# Designing a minibinder for an Spx/MgsR family regulatory protein

How does a helical binder grip a surface made largely of acidic side chains, glycine-rich loops and a few leucines and prolines? Carboxylates need charged or polar partners, exposed backbone needs well-placed hydrogen bonds, and nonpolar patches need a close fit. This is the problem posed by our target, an Spx/MgsR family RNA polymerase-binding regulatory protein from a Planctomycetota bacterium.

Target sequence: MEMFGYRQCGTCRKAQQWLREHGHEIAMKPIRDTPPTVSQLRSMLEYLGGNRKRLINTSSKDYRESGLKDRLSDLSDDALMRELRSNGNLIKRPFLLCDGGGTTGFKEDEWRELLGPLPS

Starting binder, 94 residues: SFERAMVRRGMKPLAYGVKQADTLADKLEAAPRVMRNFRKRLMRKIRLHGNLPEAKKQGRKIVRMMIAEVKKVKNKDVRKESLKFLRKLLRELN

The two are predicted to dock like this:
Amino acid sequence: MEMFGYRQCGTCRKAQQWLREHGHEIAMKPIRDTPPTVSQLRSMLEYLGGNRKRLINTSSKDYRESGLKDRLSDLSDDALMRELRSNGNLIKRPFLLCDGGGTTGFKEDEWRELLGPLPS
Amino acid sequence: SFERAMVRRGMKPLAYGVKQADTLADKLEAAPRVMRNFRKRLMRKIRLHGNLPEAKKQGRKIVRMMIAEVKKVKNKDVRKESLKFLRKLLRELN
């Protein structure tokens, strides 16, 4: 299990605390310095059912100023992943990979479904 | 429901993987990959419950729901491979 994020991101800290409370003690990988690989981004896009916007930190200044929003429909998935790797600020965080799955952003119901037990 | 959410998490990657594949070989690689990932997640949840009969029963329900969705898949080769995997998984949970 790997989580990429940014230490000063409140949502990333909430996700890490949620993981601890559910029996997962993991270090957060700094998304700017050690971004997900192209292979990890490709796997995540598949887990997200092709929802490219869920890979992207669309609220960021970098997204607005890079012109990525206007070019997105013209980019292949691989070209998008290379652009995301060139600037980790563009990648949606927290970015969680586990065995056989993954998700982006912290939504407690989604994380319980992904990582939690069958409901009783 | 939780079961529908699990099925949705399994089916969305399948649809995407088939759409993205440039060749028939790549399309037929996507189905086993997606089904293995679904199996990994389901079996982990059953093990977290100590492999109890109730957890296996809920697992079988989820697999049957997944089978129902896969029967709607238009590509016959993807459908056939996915059903083969899921029927084997259903037997594994007996």

Every structure and outcome here comes from computer predictions of the interface, with no binding measured. Each design makes its swaps in the binder and is compared with the best design so far, initially the starting sequence.

## Design 1: lysine 45 to glutamate

What does reversing this charge in the binder's second helix do?

Result: The swap is strongly disfavored by the calculation. Lys45 hydrogen-bonds to the backbone of target Glu113 and Gly116 and rests against Leu118. Glutamate keeps only the Leu118 contact, and binder Lys40 loses its salt bridge to target Asp99. A carboxylate cannot donate hydrogen bonds to backbone carbonyls, which probably explains much of the loss.

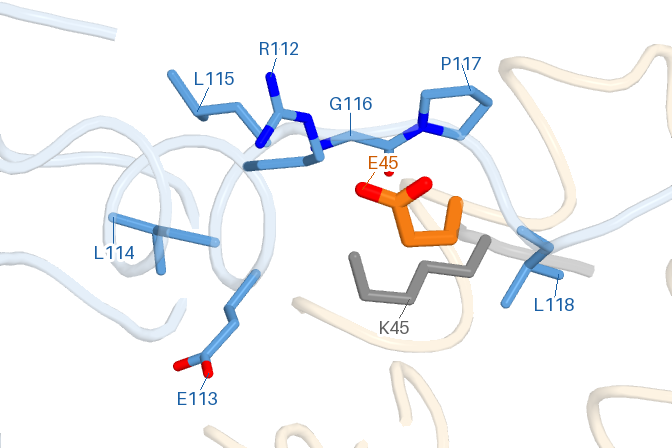
Lysine 45 to glutamate near target Glu113, Gly116 and Leu118, with the old side chain gray, the new one orange and target residues blue. In every panel, a dashed line is a polar contact in that particular model; a bond that most other predictions lack is treated as absent in the text.

## Design 2: proline 13 to serine, lysine 40 to glutamate, lysine 45 to arginine

How do swaps spread over the first two helices fare?

Result: By the model, this design is far less likely to bind, and it has no reliable pose. Previously, Pro13 lay against target Glu46 and Tyr47, Lys40 paired with Asp99, and Lys45 bonded to the target's backbone. Glu40 could repel Asp99, but the three effects cannot be separated.

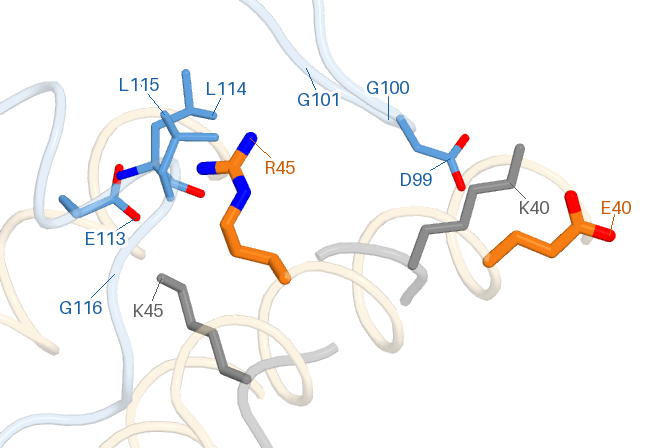
Lysine 45 to arginine and lysine 40 to glutamate, overlaid on the earlier pose near target Asp99 and Glu113.

## Design 3: phenylalanine 2 to methionine, glutamate 3 to alanine, arginine 44 to asparagine

Can these three side chains be made smaller?

Result: The calculation strongly disfavors the combination and cannot place the binder confidently. Phe2 had covered target Glu113, Leu118 and Pro119, Arg44 only grazed Leu114 and Leu115, and Glu3 had no steady partner. No single swap can be blamed.

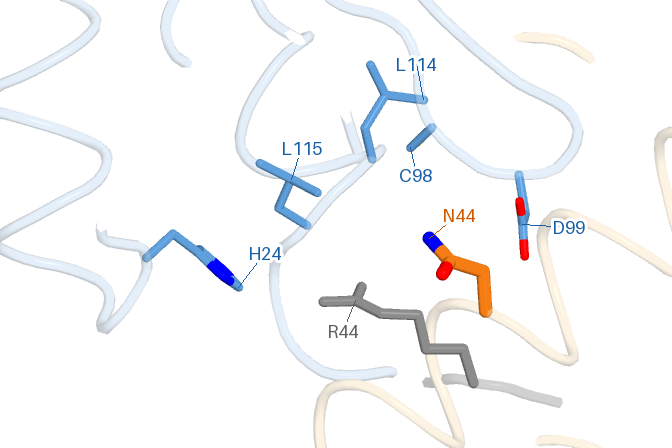
Arginine 44 to asparagine near target Asp99, Leu114 and Leu115.

## Design 4: valine 34 to isoleucine

What does one extra carbon in the second helix change?

Result: The calculation is essentially indifferent, and the swap is not kept. Val34 scarcely reaches target Glu46, whereas isoleucine settles against it. Meanwhile, binder Arg9 loses its contacts with target Glu110 and Leu114, so gain and loss may cancel.

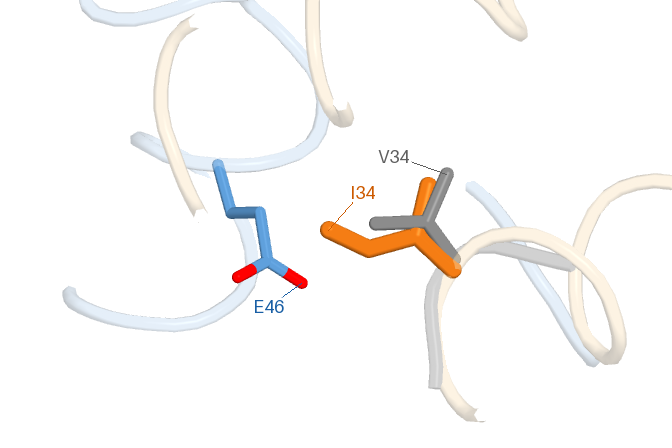
Valine 34 to isoleucine beside target Glu46.

## Design 5: lysine 12 to arginine

Are two positive side chains interchangeable here in the first helix?

Result: The arginine design is much less likely to bind, by the model. Lys12 only brushes target Gly49, and arginine finds no steady partner. The pose shifts: binder Met6 and Arg9 stop packing against target Glu113, and Arg9 loses its bond to the Glu110 backbone. The slight original contact does not explain this movement.

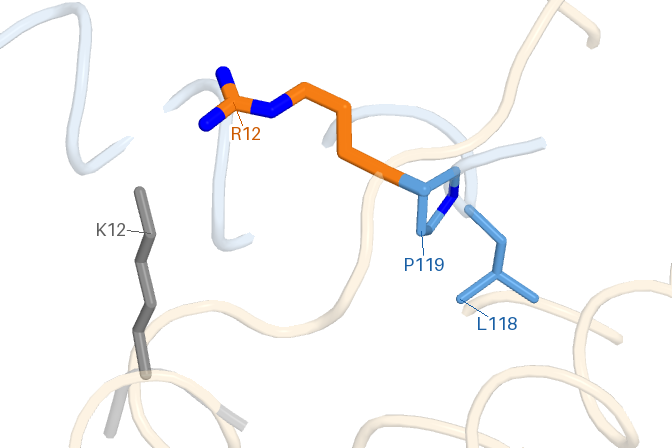
Lysine 12 to arginine, with the old binder overlaid on the new pose and target Leu118 and Pro119 drawn.

## Design 6: tyrosine 16 to aspartate, lysine 40 to leucine, isoleucine 46 to leucine

What follows when one charge is added and another removed?

Result: This set is heavily disfavored by the calculation, leaving no dependable pose. Tyr16 had spread across target Leu45, Glu46, Gly49 and Gly50 while hydrogen-bonding to Asp77. Aspartate offers little packing surface and brings negative charge to acidic neighbors. Leu40 cannot form the Asp99 salt bridge, and Ile46 was at the fringe of target Leu118. Any of these swaps could contribute.

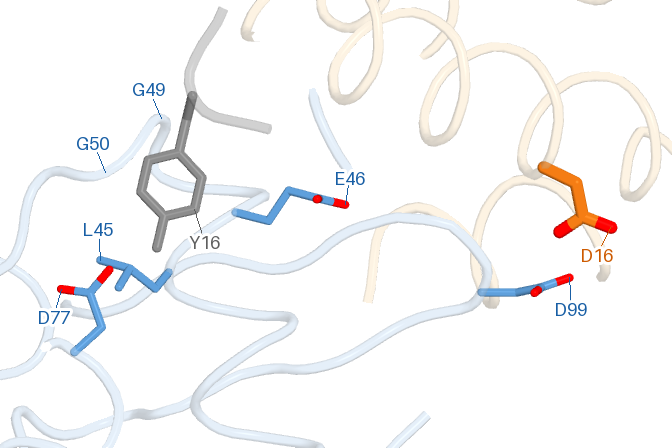
Tyrosine 16 to aspartate, overlaid on the earlier pose near target Leu45, Glu46 and Asp77.

## Design 7: arginine 9 to phenylalanine

Can an aromatic ring stand in for this first-helix arginine?

Result: Predicted binding becomes far less likely, and no confident pose emerges. Arg9 forms a salt bridge with target Glu113, bonds to the Glu110 backbone and leans on Glu113 and Leu114. Phenylalanine could pack but supplies neither charge nor a hydrogen-bond donor, suggesting that the polar end matters.

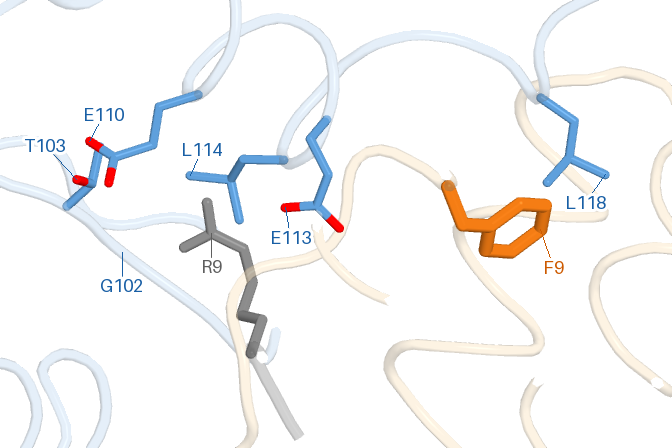
Arginine 9 to phenylalanine, overlaid on the earlier pose near target Glu110, Glu113 and Leu114.

## Design 8: lysine 12 to arginine, arginine 41 to proline, lysine 45 to arginine

How does the binder respond to two new arginines and a proline?

Result: The calculation strongly disfavors them together, with no trustworthy placement. Proline cannot reproduce the hydrogen bond from Arg41 to the target's Gly100 backbone and may distort the second helix. However, Arg12 is already costly alone, and the effect of Arg45 on the backbone bonds remains unknown.

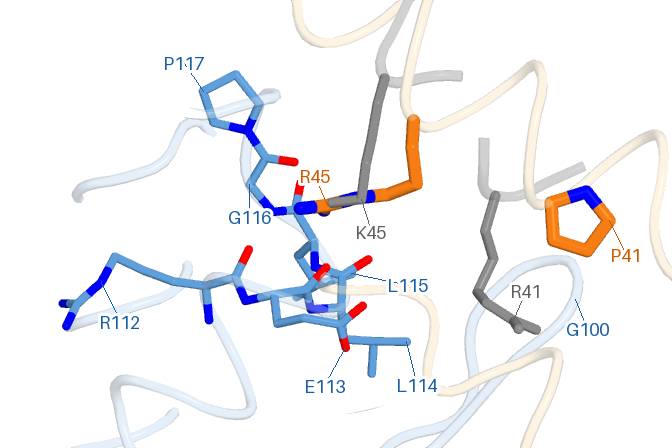
Lysine 45 to arginine and arginine 41 to proline, overlaid on the earlier pose near target Gly100, Glu113 and Gly116.

## Design 9: isoleucine 46 to leucine

Does moving a side-chain branch matter?

Result: By the model, binding is much less likely, and the pose is uncertain. Binder Ile46, in the second helix, hardly meets target Leu118, so the contacts offer little explanation. Its shape may matter to the binder's own packing.

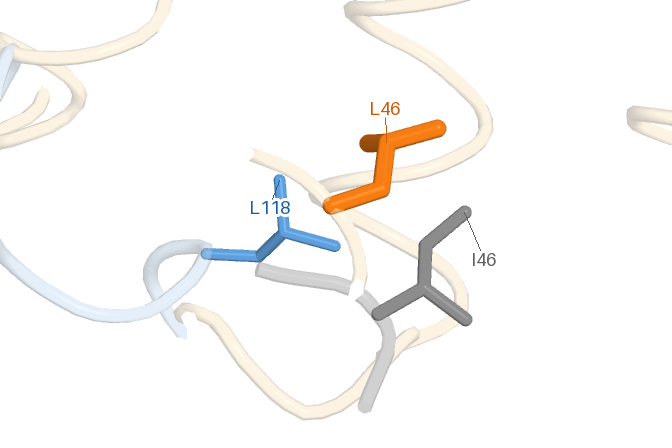
Isoleucine 46 to leucine, overlaid on the earlier pose beside target Leu118.

## Design 10: lysine 40 to tyrosine, arginine 41 to histidine, isoleucine 46 to valine

What happens with two rings and a shorter nonpolar residue in the second helix?

Result: The design is sharply disfavored by the calculation and lacks a convincing pose. Tyrosine cannot replace the salt bridge from Lys40 to target Asp99, and histidine may be too short to reach Gly100 as Arg41 does. Valine also alters position 46, so the cause stays unresolved.

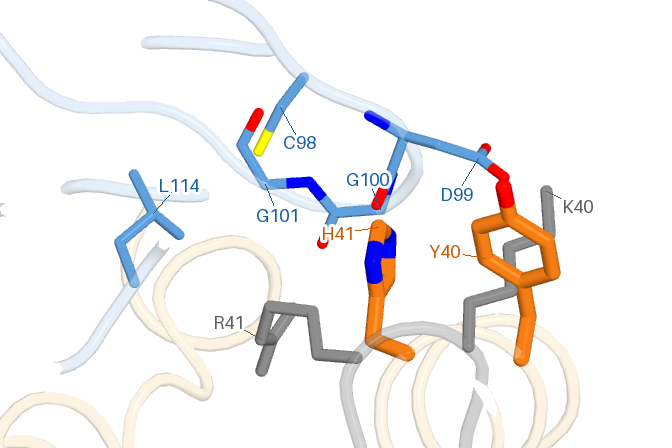
Lysine 40 to tyrosine and arginine 41 to histidine, overlaid on the earlier pose near target Asp99 and Gly100.

## Design 11: alanine 5 to leucine, arginine 33 to aspartate, arginine 41 to lysine

How do added bulk, a reversed charge and a like-charged swap combine?

Result: The model finds binding far less likely and settles on no clear pose. Arg33 had formed a salt bridge with target Glu46, which aspartate would tend to repel. Leu5 adds bulk where alanine skimmed target Glu113, and Lys41 changes the group facing Gly100. Repulsion is plausible but not isolated.

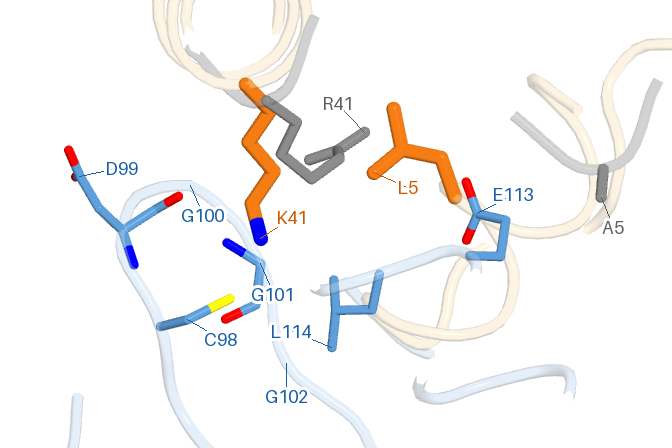
Arginine 41 to lysine and alanine 5 to leucine, overlaid on the earlier pose near target Gly100 and Glu113.

## Design 12: asparagine 37 to leucine

Does a nonpolar residue suit this second-helix position?

Result: Leucine is strongly disfavored by the calculation, and no reliable complex appears. Asn37 sits against target Gly100. Because glycine leaves its polar backbone exposed, a compact amide may fit better than a bulkier hydrocarbon.

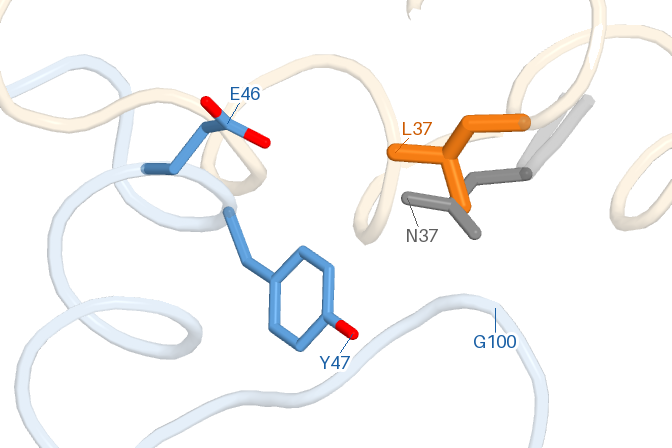
Asparagine 37 to leucine, overlaid on the earlier pose near target Glu46, Tyr47 and Gly100.

## Design 13: proline 13 to serine

What does this first-helix swap do alone?

Result: Serine is favored by the calculation, making this the best design so far. Pro13 lay against target Glu46 and Tyr47. Serine gives up Tyr47 but keeps Glu46 and hydrogen-bonds to its backbone. Binder Lys40 gains packing against target Asp99 and Gly100, and Lys45 against Pro117, although Met6 and Arg9 lose some contacts.

The new bond and a helix freed of proline may both help. Design 2's loss therefore probably involves its other swaps.

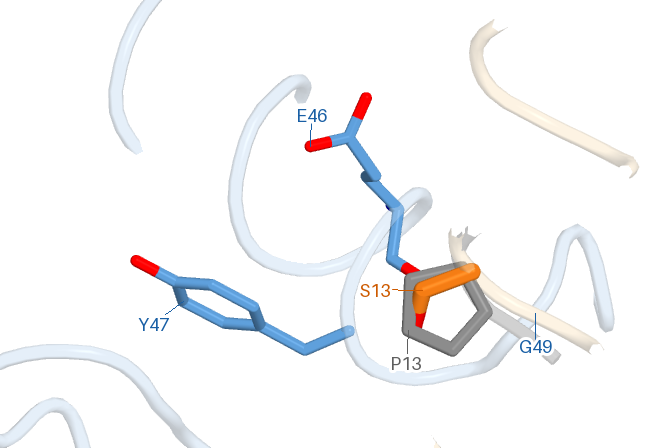
Proline 13 to serine near target Glu46, Tyr47 and Gly49.

## Design 14: aspartate 22 to glycine

With Ser13 carried forward, what does a swap in a binder loop do?

Result: This design is far less likely to bind, by the model, and cannot be placed with confidence. Asp22 has no steady target contact, so the interface gives no explanation. Glycine might loosen the connection between the helices.

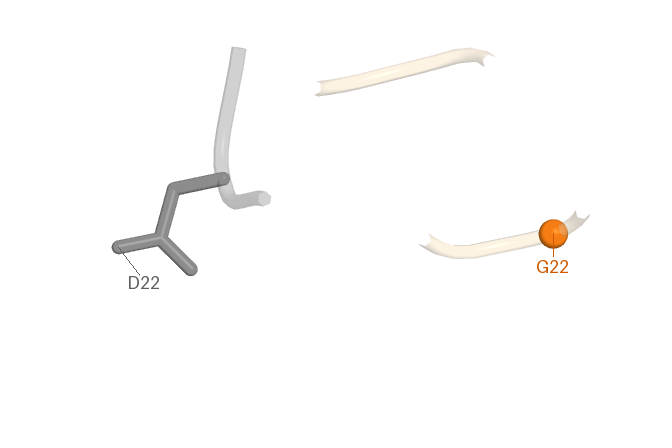
Aspartate 22 to glycine, overlaid on the earlier pose with no target residue close enough to draw.

## Design 15: asparagine 94 to glutamine

Does lengthening the binder's C-terminal side chain matter?

Result: The calculation strongly disfavors it and yields no dependable pose. Asn94 has no steady partner on the target, and the contacts do not account for so large an effect.

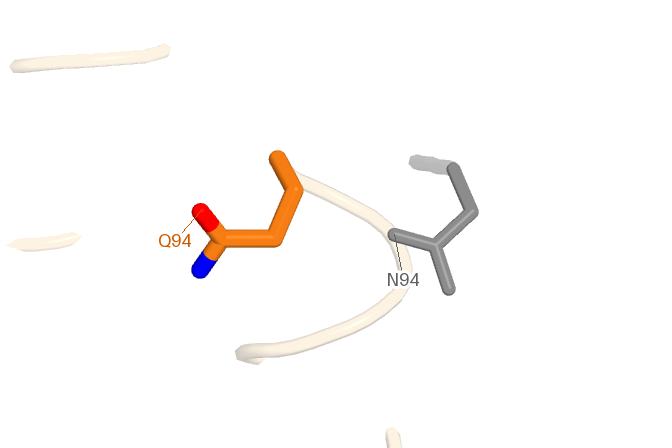
Asparagine 94 to glutamine, overlaid on the earlier pose with no target residue close enough to draw.

## Design 16: lysine 12 to glutamate

How does a negative charge fare at position 12?

Result: Modelled binding becomes much less likely, with the pose unresolved. Lys12 lies at the edge of target Gly49. Glutamate may be unwelcome near an acidic surface, but arginine is also disfavored here, so charge alone cannot explain the preference for lysine.

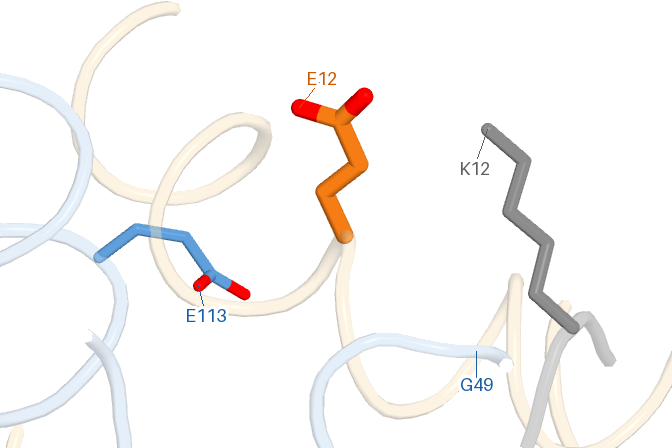
Lysine 12 to glutamate, overlaid on the earlier pose near target Gly49 and Glu113.

## Design 17: phenylalanine 2 to threonine

Can a small polar residue serve at the start of the first helix?

Result: Threonine is heavily disfavored by the calculation, and no confident arrangement is found. Phe2 spans target Glu113, Leu118 and Pro119. A short, branched side chain probably lacks the reach and nonpolar surface to pack here.

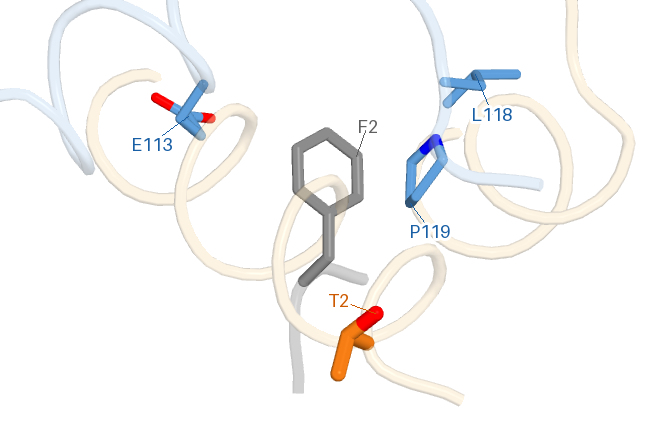
Phenylalanine 2 to threonine, overlaid on the earlier pose near target Glu113, Leu118 and Pro119.

## Design 18: phenylalanine 2 to methionine, arginine 4 to lysine, proline 32 to arginine

What comes of pairing a flexible nonpolar residue with two swaps outside the interface?

Result: The model rates this design more likely to bind, and it becomes the best design so far. Met2 keeps target Glu113 and trades Leu118 and Pro119 for Arg112. Binder His49 and Gln58 gain hydrogen bonds to the target's Pro119 backbone, and Met6 regains Glu113, while Lys45 loses a main-chain bond to Leu118.

Positions 4 and 32 have no steady target contact before or after, though removing proline may steady the second helix. Credit belongs to the set, especially since Met2 also appears in the disfavored design 3.

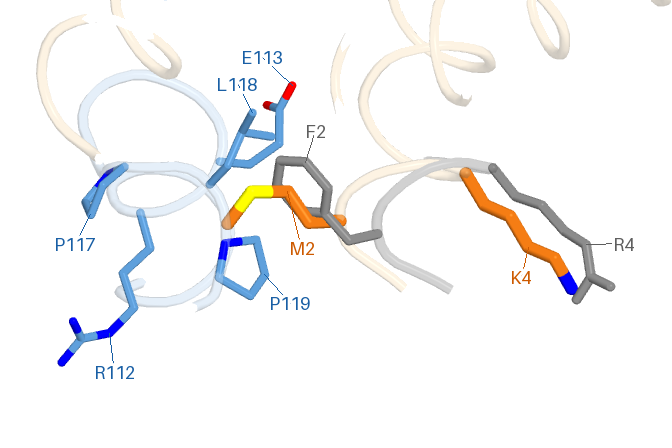
Phenylalanine 2 to methionine and arginine 4 to lysine near target Arg112, Glu113, Leu118 and Pro119.

## Design 19: tyrosine 16 to histidine, glutamine 20 to tyrosine, lysine 40 to leucine

Building on design 18, what happens when tyrosine moves one helical turn and position 40 loses its charge?

Result: The combination is disfavored by the calculation and is not kept. His16 preserves the packing of Tyr16 but loses its hydrogen bond to target Asp77. Where Gln20 now only grazes Asp77, Tyr20 rests against it and bonds to Asp78. Leu40 retains target Gly100 but loses Asp99 and the salt bridge, and binder Lys45 stops packing against target Glu113. The gains apparently fail to repay these losses.

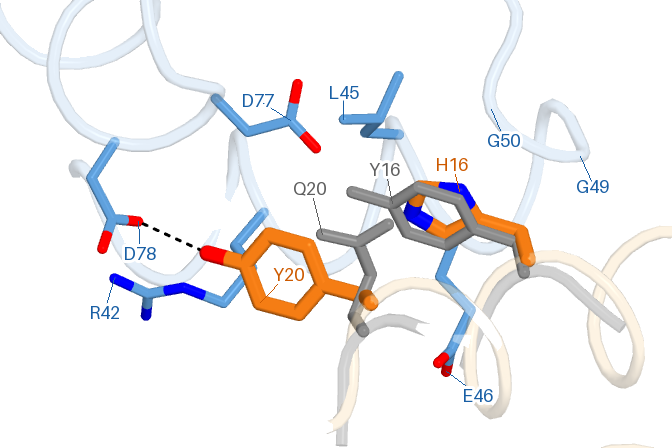
Tyrosine 16 to histidine and glutamine 20 to tyrosine near target Glu46, Asp77 and Asp78.

## The resulting binder

Design 18 is the best overall, carrying Met2, Lys4, Ser13 and Arg32. Its predicted interface is confident, and the calculation strongly favors it over the start.

Final sequence: SMEKAMVRRGMKSLAYGVKQADTLADKLEAARRVMRNFRKRLMRKIRLHGNLPEAKKQGRKIVRMMIAEVKKVKNKDVRKESLKFLRKLLRELN

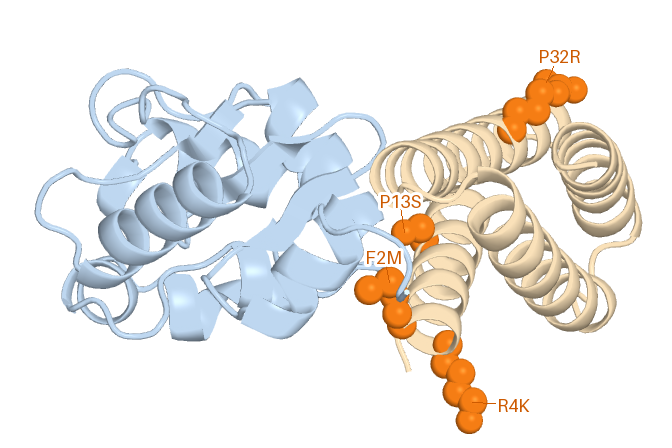
The whole final complex, with the target pale blue, the binder pale orange and side chains that differ from the start shown as orange spheres.

## What this target wants from a binder

The predictions favor positive side chains facing the target's carboxylates: binder Arg9 with Glu113, Arg33 with Glu46, and Lys40 with Asp99. They also favor hydrogen-bond partners for exposed backbone. Lys45 reaches target Arg112, Glu113 and Gly116, Arg41 reaches Gly100, Arg44 reaches Asp99 and Leu114, and His49 and Gln58 reach Pro119. A small serine at binder position 13 bonds to the target's Glu46 backbone. Single swaps support Arg9, Ser13 and Lys45 most directly.

For packing, the model favors Tyr16, whose ring covers target Leu45, Glu46, Gly49 and Gly50 while its hydroxyl meets Asp77. Position 2 appears to need a sizable nonpolar side chain near target Glu113, and position 37 suits a compact amide against Gly100.

The predictions argue against glutamate at binder position 45, phenylalanine at 9, leucine at 37 and threonine at 2. Combined swaps also suggest avoiding acidic residues at 16, 33 and 40. Finally, they favor keeping Lys12, Asp22, Ile46 and Asn94, where swaps are costly in the model despite little or no contact with the target.